Engineer: A tyrosine in a loop is the only aromatic residue at this site on bacterial deoxyuridine 5'-triphosphate nucleotidohydrolase.

The target is: MLKVKLQRLHPNALIPAYQSAGASGFDLCALESLEIAPKSVGLVRTGLALELEKGYEVQVRSRSGLALKHQIVVLNSPGTIDSDYRGELQVILMNLGDVPFSIKAGDRIAQGVLCRIFQADFALSTELEATQRGTKGFGSSGV

The starting minibinder is: GLDGFEELLERAERAARSPAPSKHAVRQAIQTLRGMQRLFQDPEIAAAQSQTPEERRRLGRFLRRLQATLEEAEALWARLQ

Predicted complex (target, then binder):
Amino acid sequence: MLKVKLQRLHPNALIPAYQSAGASGFDLCALESLEIAPKSVGLVRTGLALELEKGYEVQVRSRSGLALKHQIVVLNSPGTIDSDYRGELQVILMNLGDVPFSIKAGDRIAQGVLCRIFQADFALSTELEATQRGTKGFGSSGV
Amino acid sequence: GLDGFEELLERAERAARSPAPSKHAVRQAIQTLRGMQRLFQDPEIAAAQSQTPEERRRLGRFLRRLQATLEEAEALWARLQ
């Protein structure tokens, strides 16, 4: 397990928790209540800041239950918390649904995923080694 | 309405025009702007923000600002590398 320093910027901020021993993401909880109108966005404060070491990031991802049941997603998913960022974690939620979505303080509104990252050193080449997959990619679009 | 989207755009504009730019803020701005751009490709989202002639004009100005800000932020990102 990696040690990550956490700063509570507001006394009501909830400390993140993993819901199970094998969970890839920790819960991010709303600091305050708010309502997000249909087809609109809301900016949700967490009251938390993290200290990440170089070589790591936190990705802010949607909770699958909120996406499926309420059509609530993280607009800029995955939102990226870089290792030099010390500001408040804030979550941009989009309501793709047809009804208002109410958030209560303390609700689990997103998840954070701690990821190890690497920077590539690109080398330009005029050809690439052939493989069985070749240039086959995503189905009809190839993207 | 557009109020929430315009707030996000204003935040991104500040990041893209900062005299002391932050890689984090610029990266977040780009991700947010691209997210909104993809979102407004959906006709239902666009229609929800443009029910009257005035709202349609406001949306048009918003989308032009969005594109301009994204171009500025991407140029700034390239310089910060």

What lies around that tyrosine?

Analyst: Target Y85 neighbors the acidic D82 and D84, while nearby strands present nonpolar V41, I92 and M94. Every structure and outcome here reflects a computer's prediction, not a laboratory measurement. Each step is compared with the incumbent, the best design so far, which changes only when beaten.

Engineer: Does mutating the binder with R27F and E44D compromise predicted binding?

Analyst: Yes, it does. R27, on helix 2, forms salt bridges with target E57 and D82, and E44, on helix 3, pairs with target K39. The variant cannot be placed reliably. Losing one charge and shortening another side chain could both contribute.

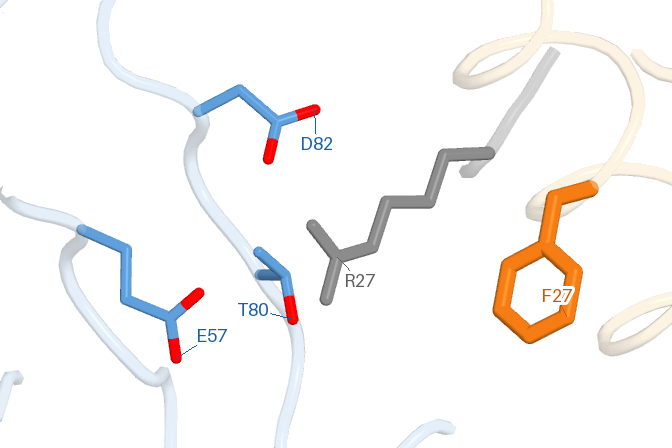
Binder R27F near target E57, T80 and D82, with the old side chain gray, the new orange and target residues blue. Each close-up shows one of several predicted models, with close polar atoms joined by dashes; the text follows the consensus of the predictions, so the two can differ.

Engineer: Do G4A and T32V strengthen predicted binding?

Analyst: Yes, and both enter the incumbent. On helix 1, A4 rests against target V41, which glycine only grazes. On helix 2, V32 keeps threonine's contact with target I92 and adds N76. Extra nonpolar surface plausibly helps, though neither mutation can take sole credit.

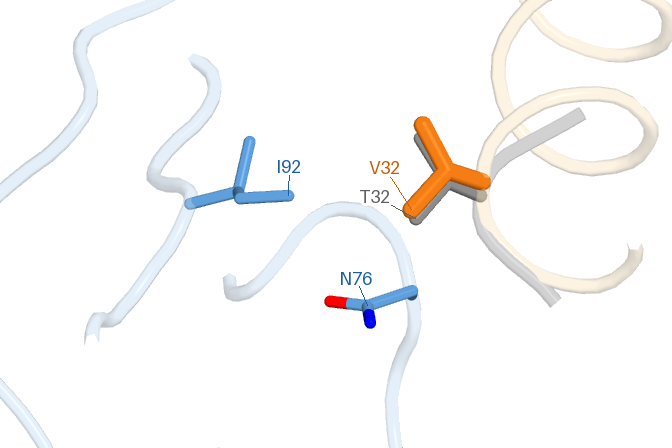
T32V beside target N76 and I92.

Engineer: What is the predicted verdict on A4L with F5L: tighter, looser or the same?

Analyst: Much looser. In the incumbent, both helix 1 residues touch target V41, and F5 also meets S40. The variant has no dependable placement, perhaps through crowding at position 4, loss of the ring, or both.

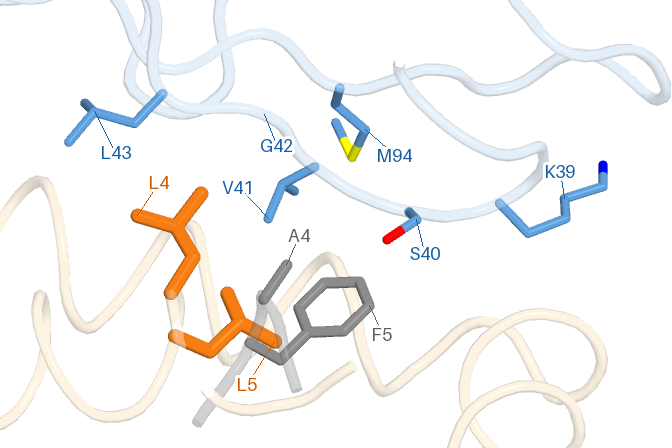
A4L and F5L near target S40, V41 and M94.

Engineer: Does L39V compromise predicted binding?

Analyst: No, it's a large improvement and joins the incumbent. This helix 2 position keeps target M94 and adds L75. Binder F5 also gains contact with M94, and binder Q31 hydrogen-bonds to the target's T80 backbone. The shorter side chain may let the helix settle better.

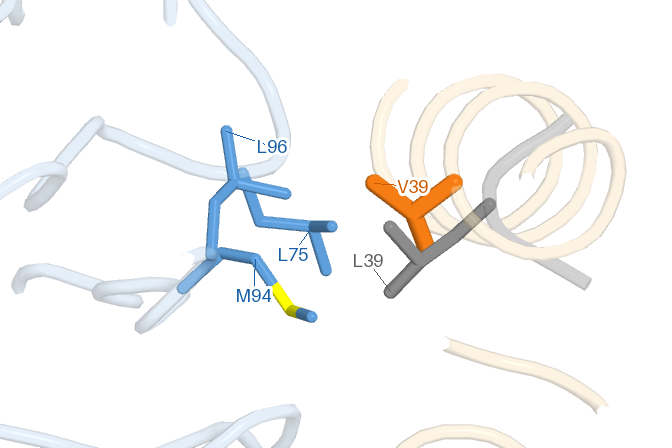
L39V near target L75, M94 and L96.

Engineer: Are V32F and M36R expected to strengthen binding?

Analyst: No, it gets far weaker. On helix 2, V32 lies against target N76 and M36 brushes target L75. No reliable arrangement emerges for the variant; a bulky ring and a new charge may fit this largely nonpolar patch poorly.

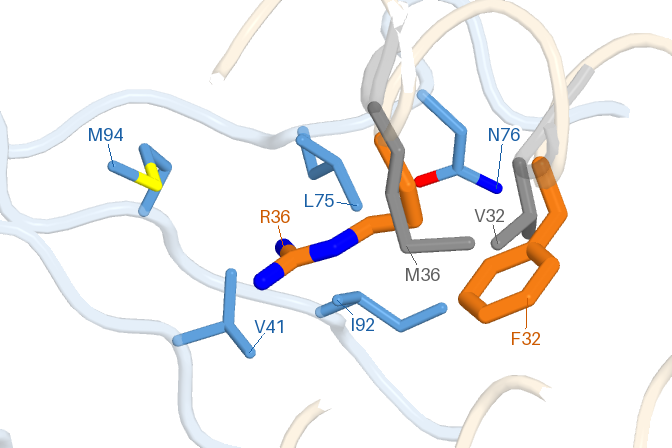
V32F and M36R laid onto the earlier design's pose, near target L75, N76 and I92.

Engineer: Is A4V predicted to be tighter, looser or the same?

Analyst: Looser. Valine touches target V41 just as alanine does, and binder R11 even gains a hydrogen bond to target Q90. The contacts don't explain the loss, though valine generally suits helices less well.

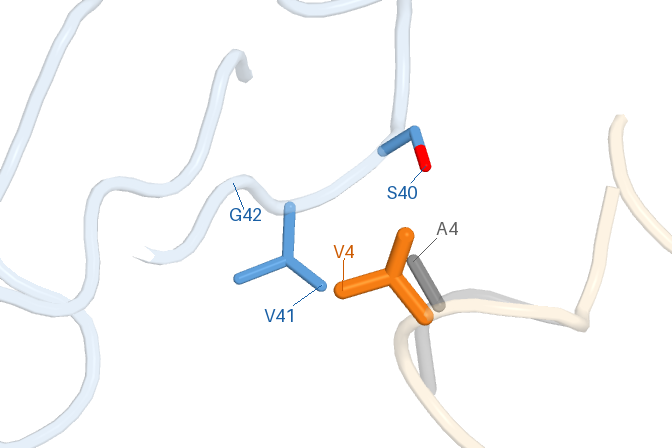
A4V beside target S40, V41 and G42.

Engineer: Does I45V compromise modelled binding?

Analyst: No, it roughly matches the incumbent, so isoleucine stays. This helix 3 position loses target K39 but keeps M94, suggesting that its contact with the lysine is dispensable.

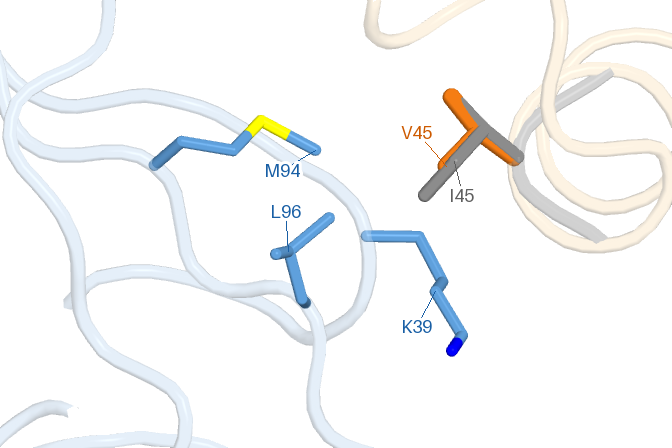
I45V near target K39, M94 and L96.

Engineer: Does F5I strengthen predicted binding?

Analyst: No, it weakens it greatly. The F5 ring spans target S40, V41 and M94, whereas the isoleucine variant finds no convincing position. Being hydrophobic seems insufficient; the ring's breadth probably matters.

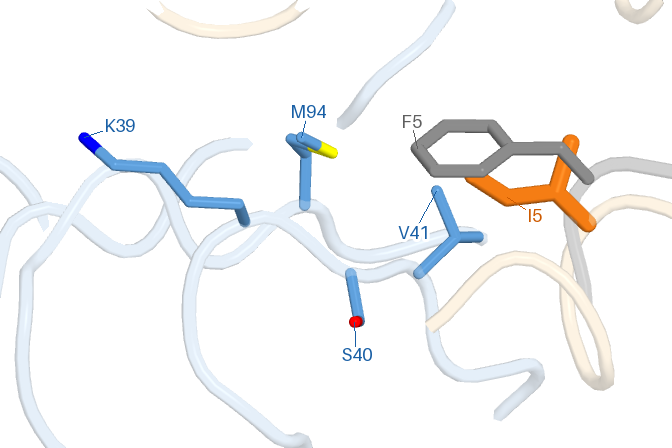
F5I near target S40, V41 and M94.

Engineer: What is the predicted verdict on H24R with R38F?

Analyst: Much looser. Both sit on helix 2. R24 trades histidine's hydrogen bond to target D82 for a salt bridge but loses Y85. F38 gives up arginine's hydrogen bond to the target's L75 backbone. Binder Q31 also loses its bonds to target T80, so the new charge pair apparently cannot offset the wider disruption.

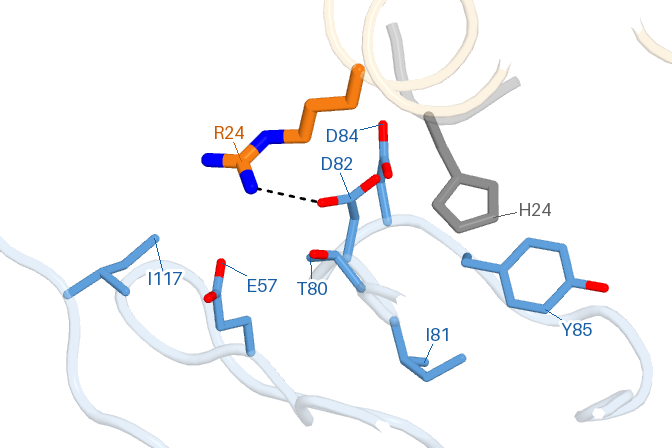
H24R near target D82, D84 and Y85.

Engineer: Does E44Y compromise predicted binding?

Analyst: Yes, severely. E44 pairs with target K39 despite sitting near the like-charged D98, while tyrosine makes no lasting contact. The salt bridge seems worth more than relief from that repulsion.

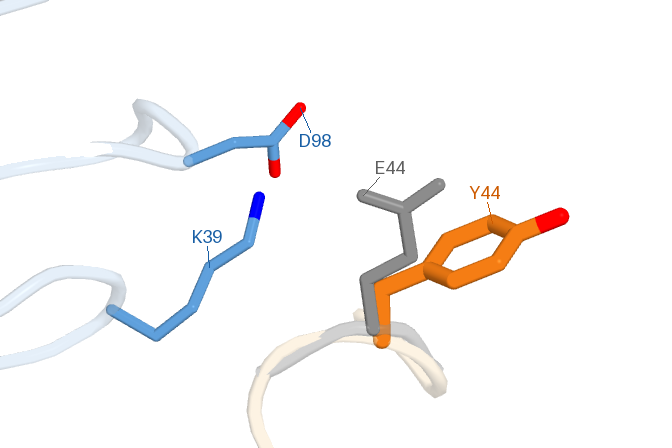
E44Y near target K39 and D98.

Engineer: Do F5M and R27E strengthen modelled binding?

Analyst: No, it becomes far weaker, and the placement is uncertain. Methionine removes the ring from target S40, V41 and M94, and glutamate puts a negative charge where arginine meets target E57 and D82. Either could be responsible.

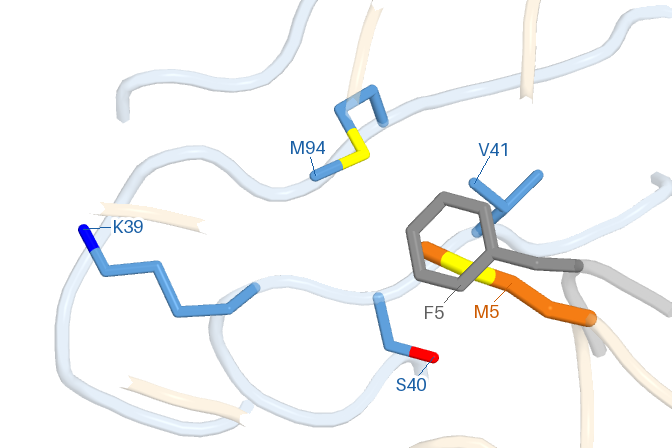
F5M near target K39, S40, V41 and M94.

Engineer: Are F40L and G60A predicted to be tighter, looser or the same?

Analyst: About the same, so neither is kept. These positions, on helices 2 and 4, have no persistent target contact before or after. Contact shifts elsewhere seem to have little net effect.

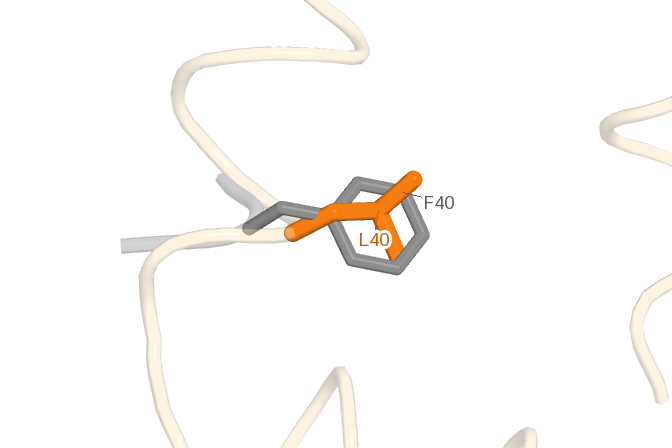
F40L, with no target residue close enough to draw.

Engineer: Does R27I alone compromise predicted binding?

Analyst: Yes, badly. Isoleucine loses the salt bridges to target E57 and D82 and the contact with T80, and binder Q31's bonds to T80 vanish too. Arginine's charge and reach probably anchor this stretch of helix.

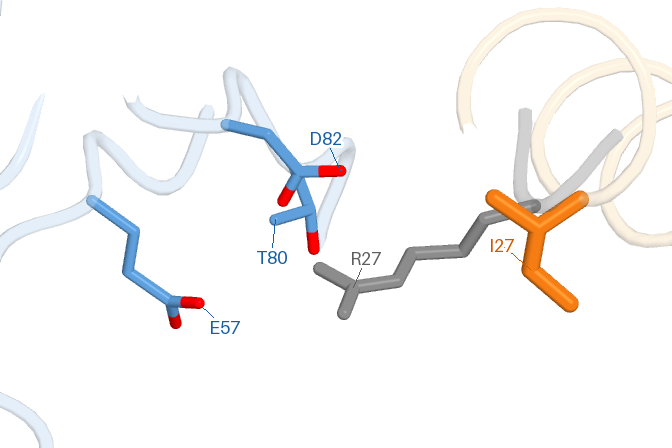
R27I near target E57, T80 and D82.

Engineer: Are Q31I and M36K expected to strengthen binding?

Analyst: No, it gets much weaker, with no trustworthy placement. Q31, on helix 2, hydrogen-bonds to target T80 and the P78 backbone, which isoleucine's side chain cannot do. Lysine also brings charge near target L75, so the cause is unresolved.

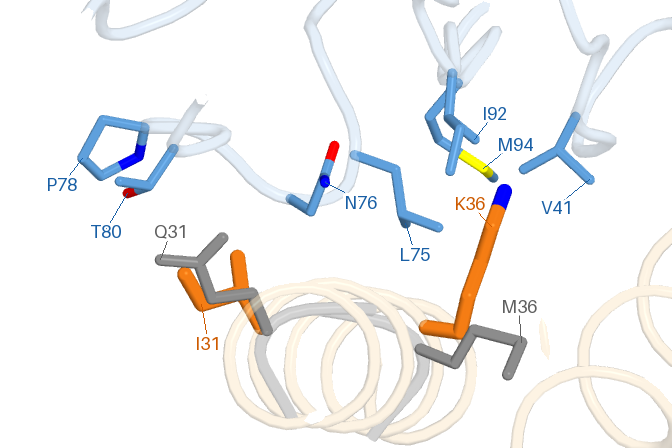
Q31I and M36K laid onto the earlier design's pose, near target L75, P78 and T80.

Engineer: What is the predicted verdict on S50G with E55D?

Analyst: Tighter, and both are carried forward. Neither the loop position 50 nor position 55 on helix 4 consistently touches the target, before or after. Contacts don't explain the gain; an effect on the binder's own shape is possible.

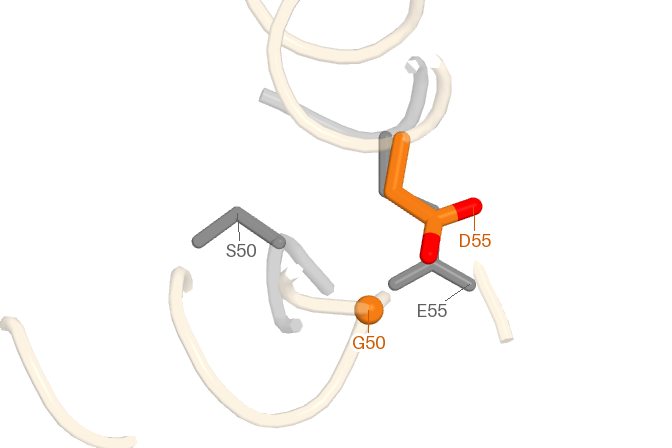
S50G and E55D, with no target residue close enough to draw.

Engineer: Does Q31F compromise predicted binding?

Analyst: Yes. Glutamine hydrogen-bonds to the backbone and side chain of target T80, while phenylalanine only skims N76 and T80. Binder Q28 picks up a bond to the T80 backbone, evidently without making up the difference.

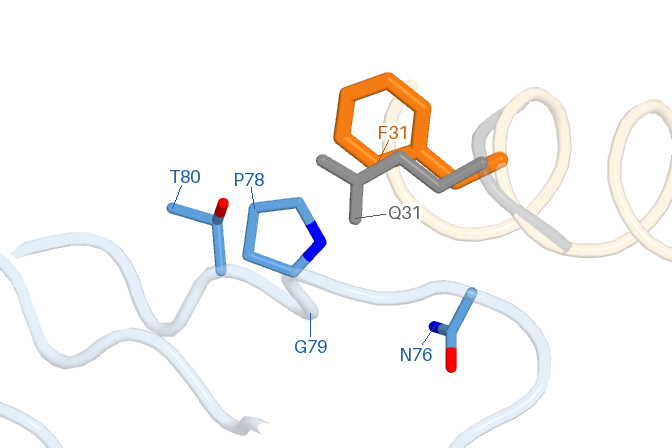
Q31F near target N76, P78 and T80.

Engineer: Does R27Q strengthen predicted binding?

Analyst: No, it gets weaker. Glutamine only brushes target D82, both salt bridges go, and binder H24 loses target I81. Polarity alone seems a poor substitute for positive charge.

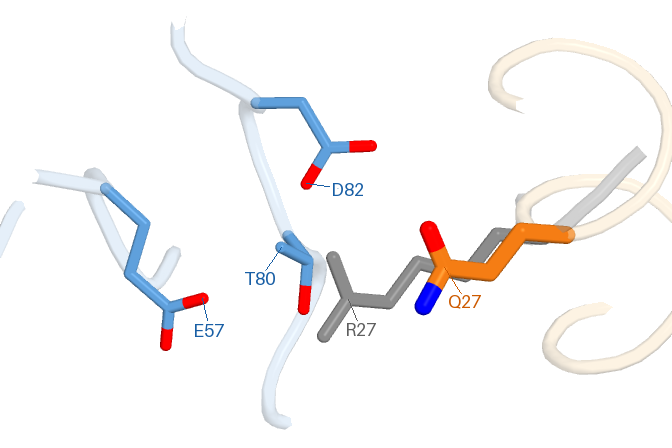
R27Q near target E57, T80 and D82.

Engineer: Is A48L predicted to be tighter, looser or the same?

Analyst: Much looser. This helix 3 position still touches target K39, but binder E44 loses its salt bridge there, binder V32 loses target I92, and binder V39 loses target L75. The added bulk may lever the binder away.

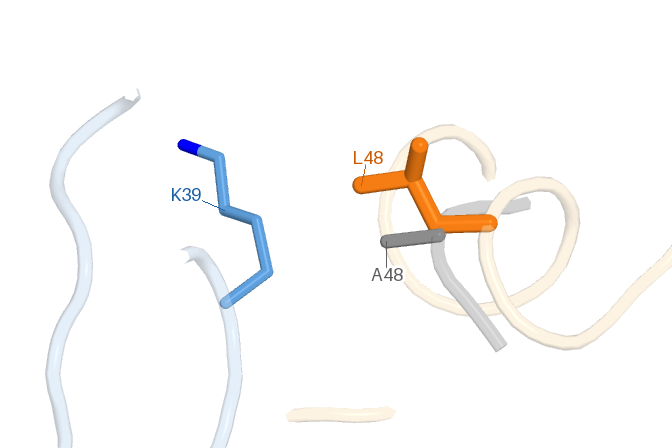
A48L beside target K39.

Engineer: Which design comes out best?

Analyst: The one carrying G4A, T32V, L39V, S50G and E55D. It has a confidently modelled interface and is predicted to bind far better than the start.

Its sequence is: GLDAFEELLERAERAARSPAPSKHAVRQAIQVLRGMQRVFQDPEIAAAQGQTPEDRRRLGRFLRRLQATLEEAEALWARLQ

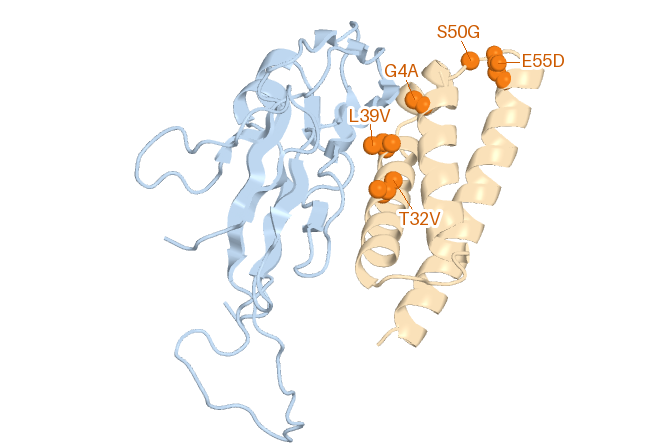
The final complex, with the target pale blue, the binder pale orange and side chains that differ from the start as orange spheres.

Engineer: What does this target want from a binder?

Analyst: The predictions favor a closely fitted nonpolar patch with polar anchors. Binder F5 supplies a broad ring over target V41 and M94, with small A4 beside it. Compact valines at binder positions 32 and 39 meet target I92, L75 and M94, with clearer evidence for V39.

Binder R27 provides a long, positive side chain for target E57 and D82, Q31 provides hydrogen bonds to target T80, and E44 offers a negative charge to target K39. Binder H24 lies against the target's Y85, though its contribution is never isolated.

The predictions disfavor removing those charges or hydrogen bonds, replacing the ring at binder position 5, and enlarging the alanines at 4 and 48.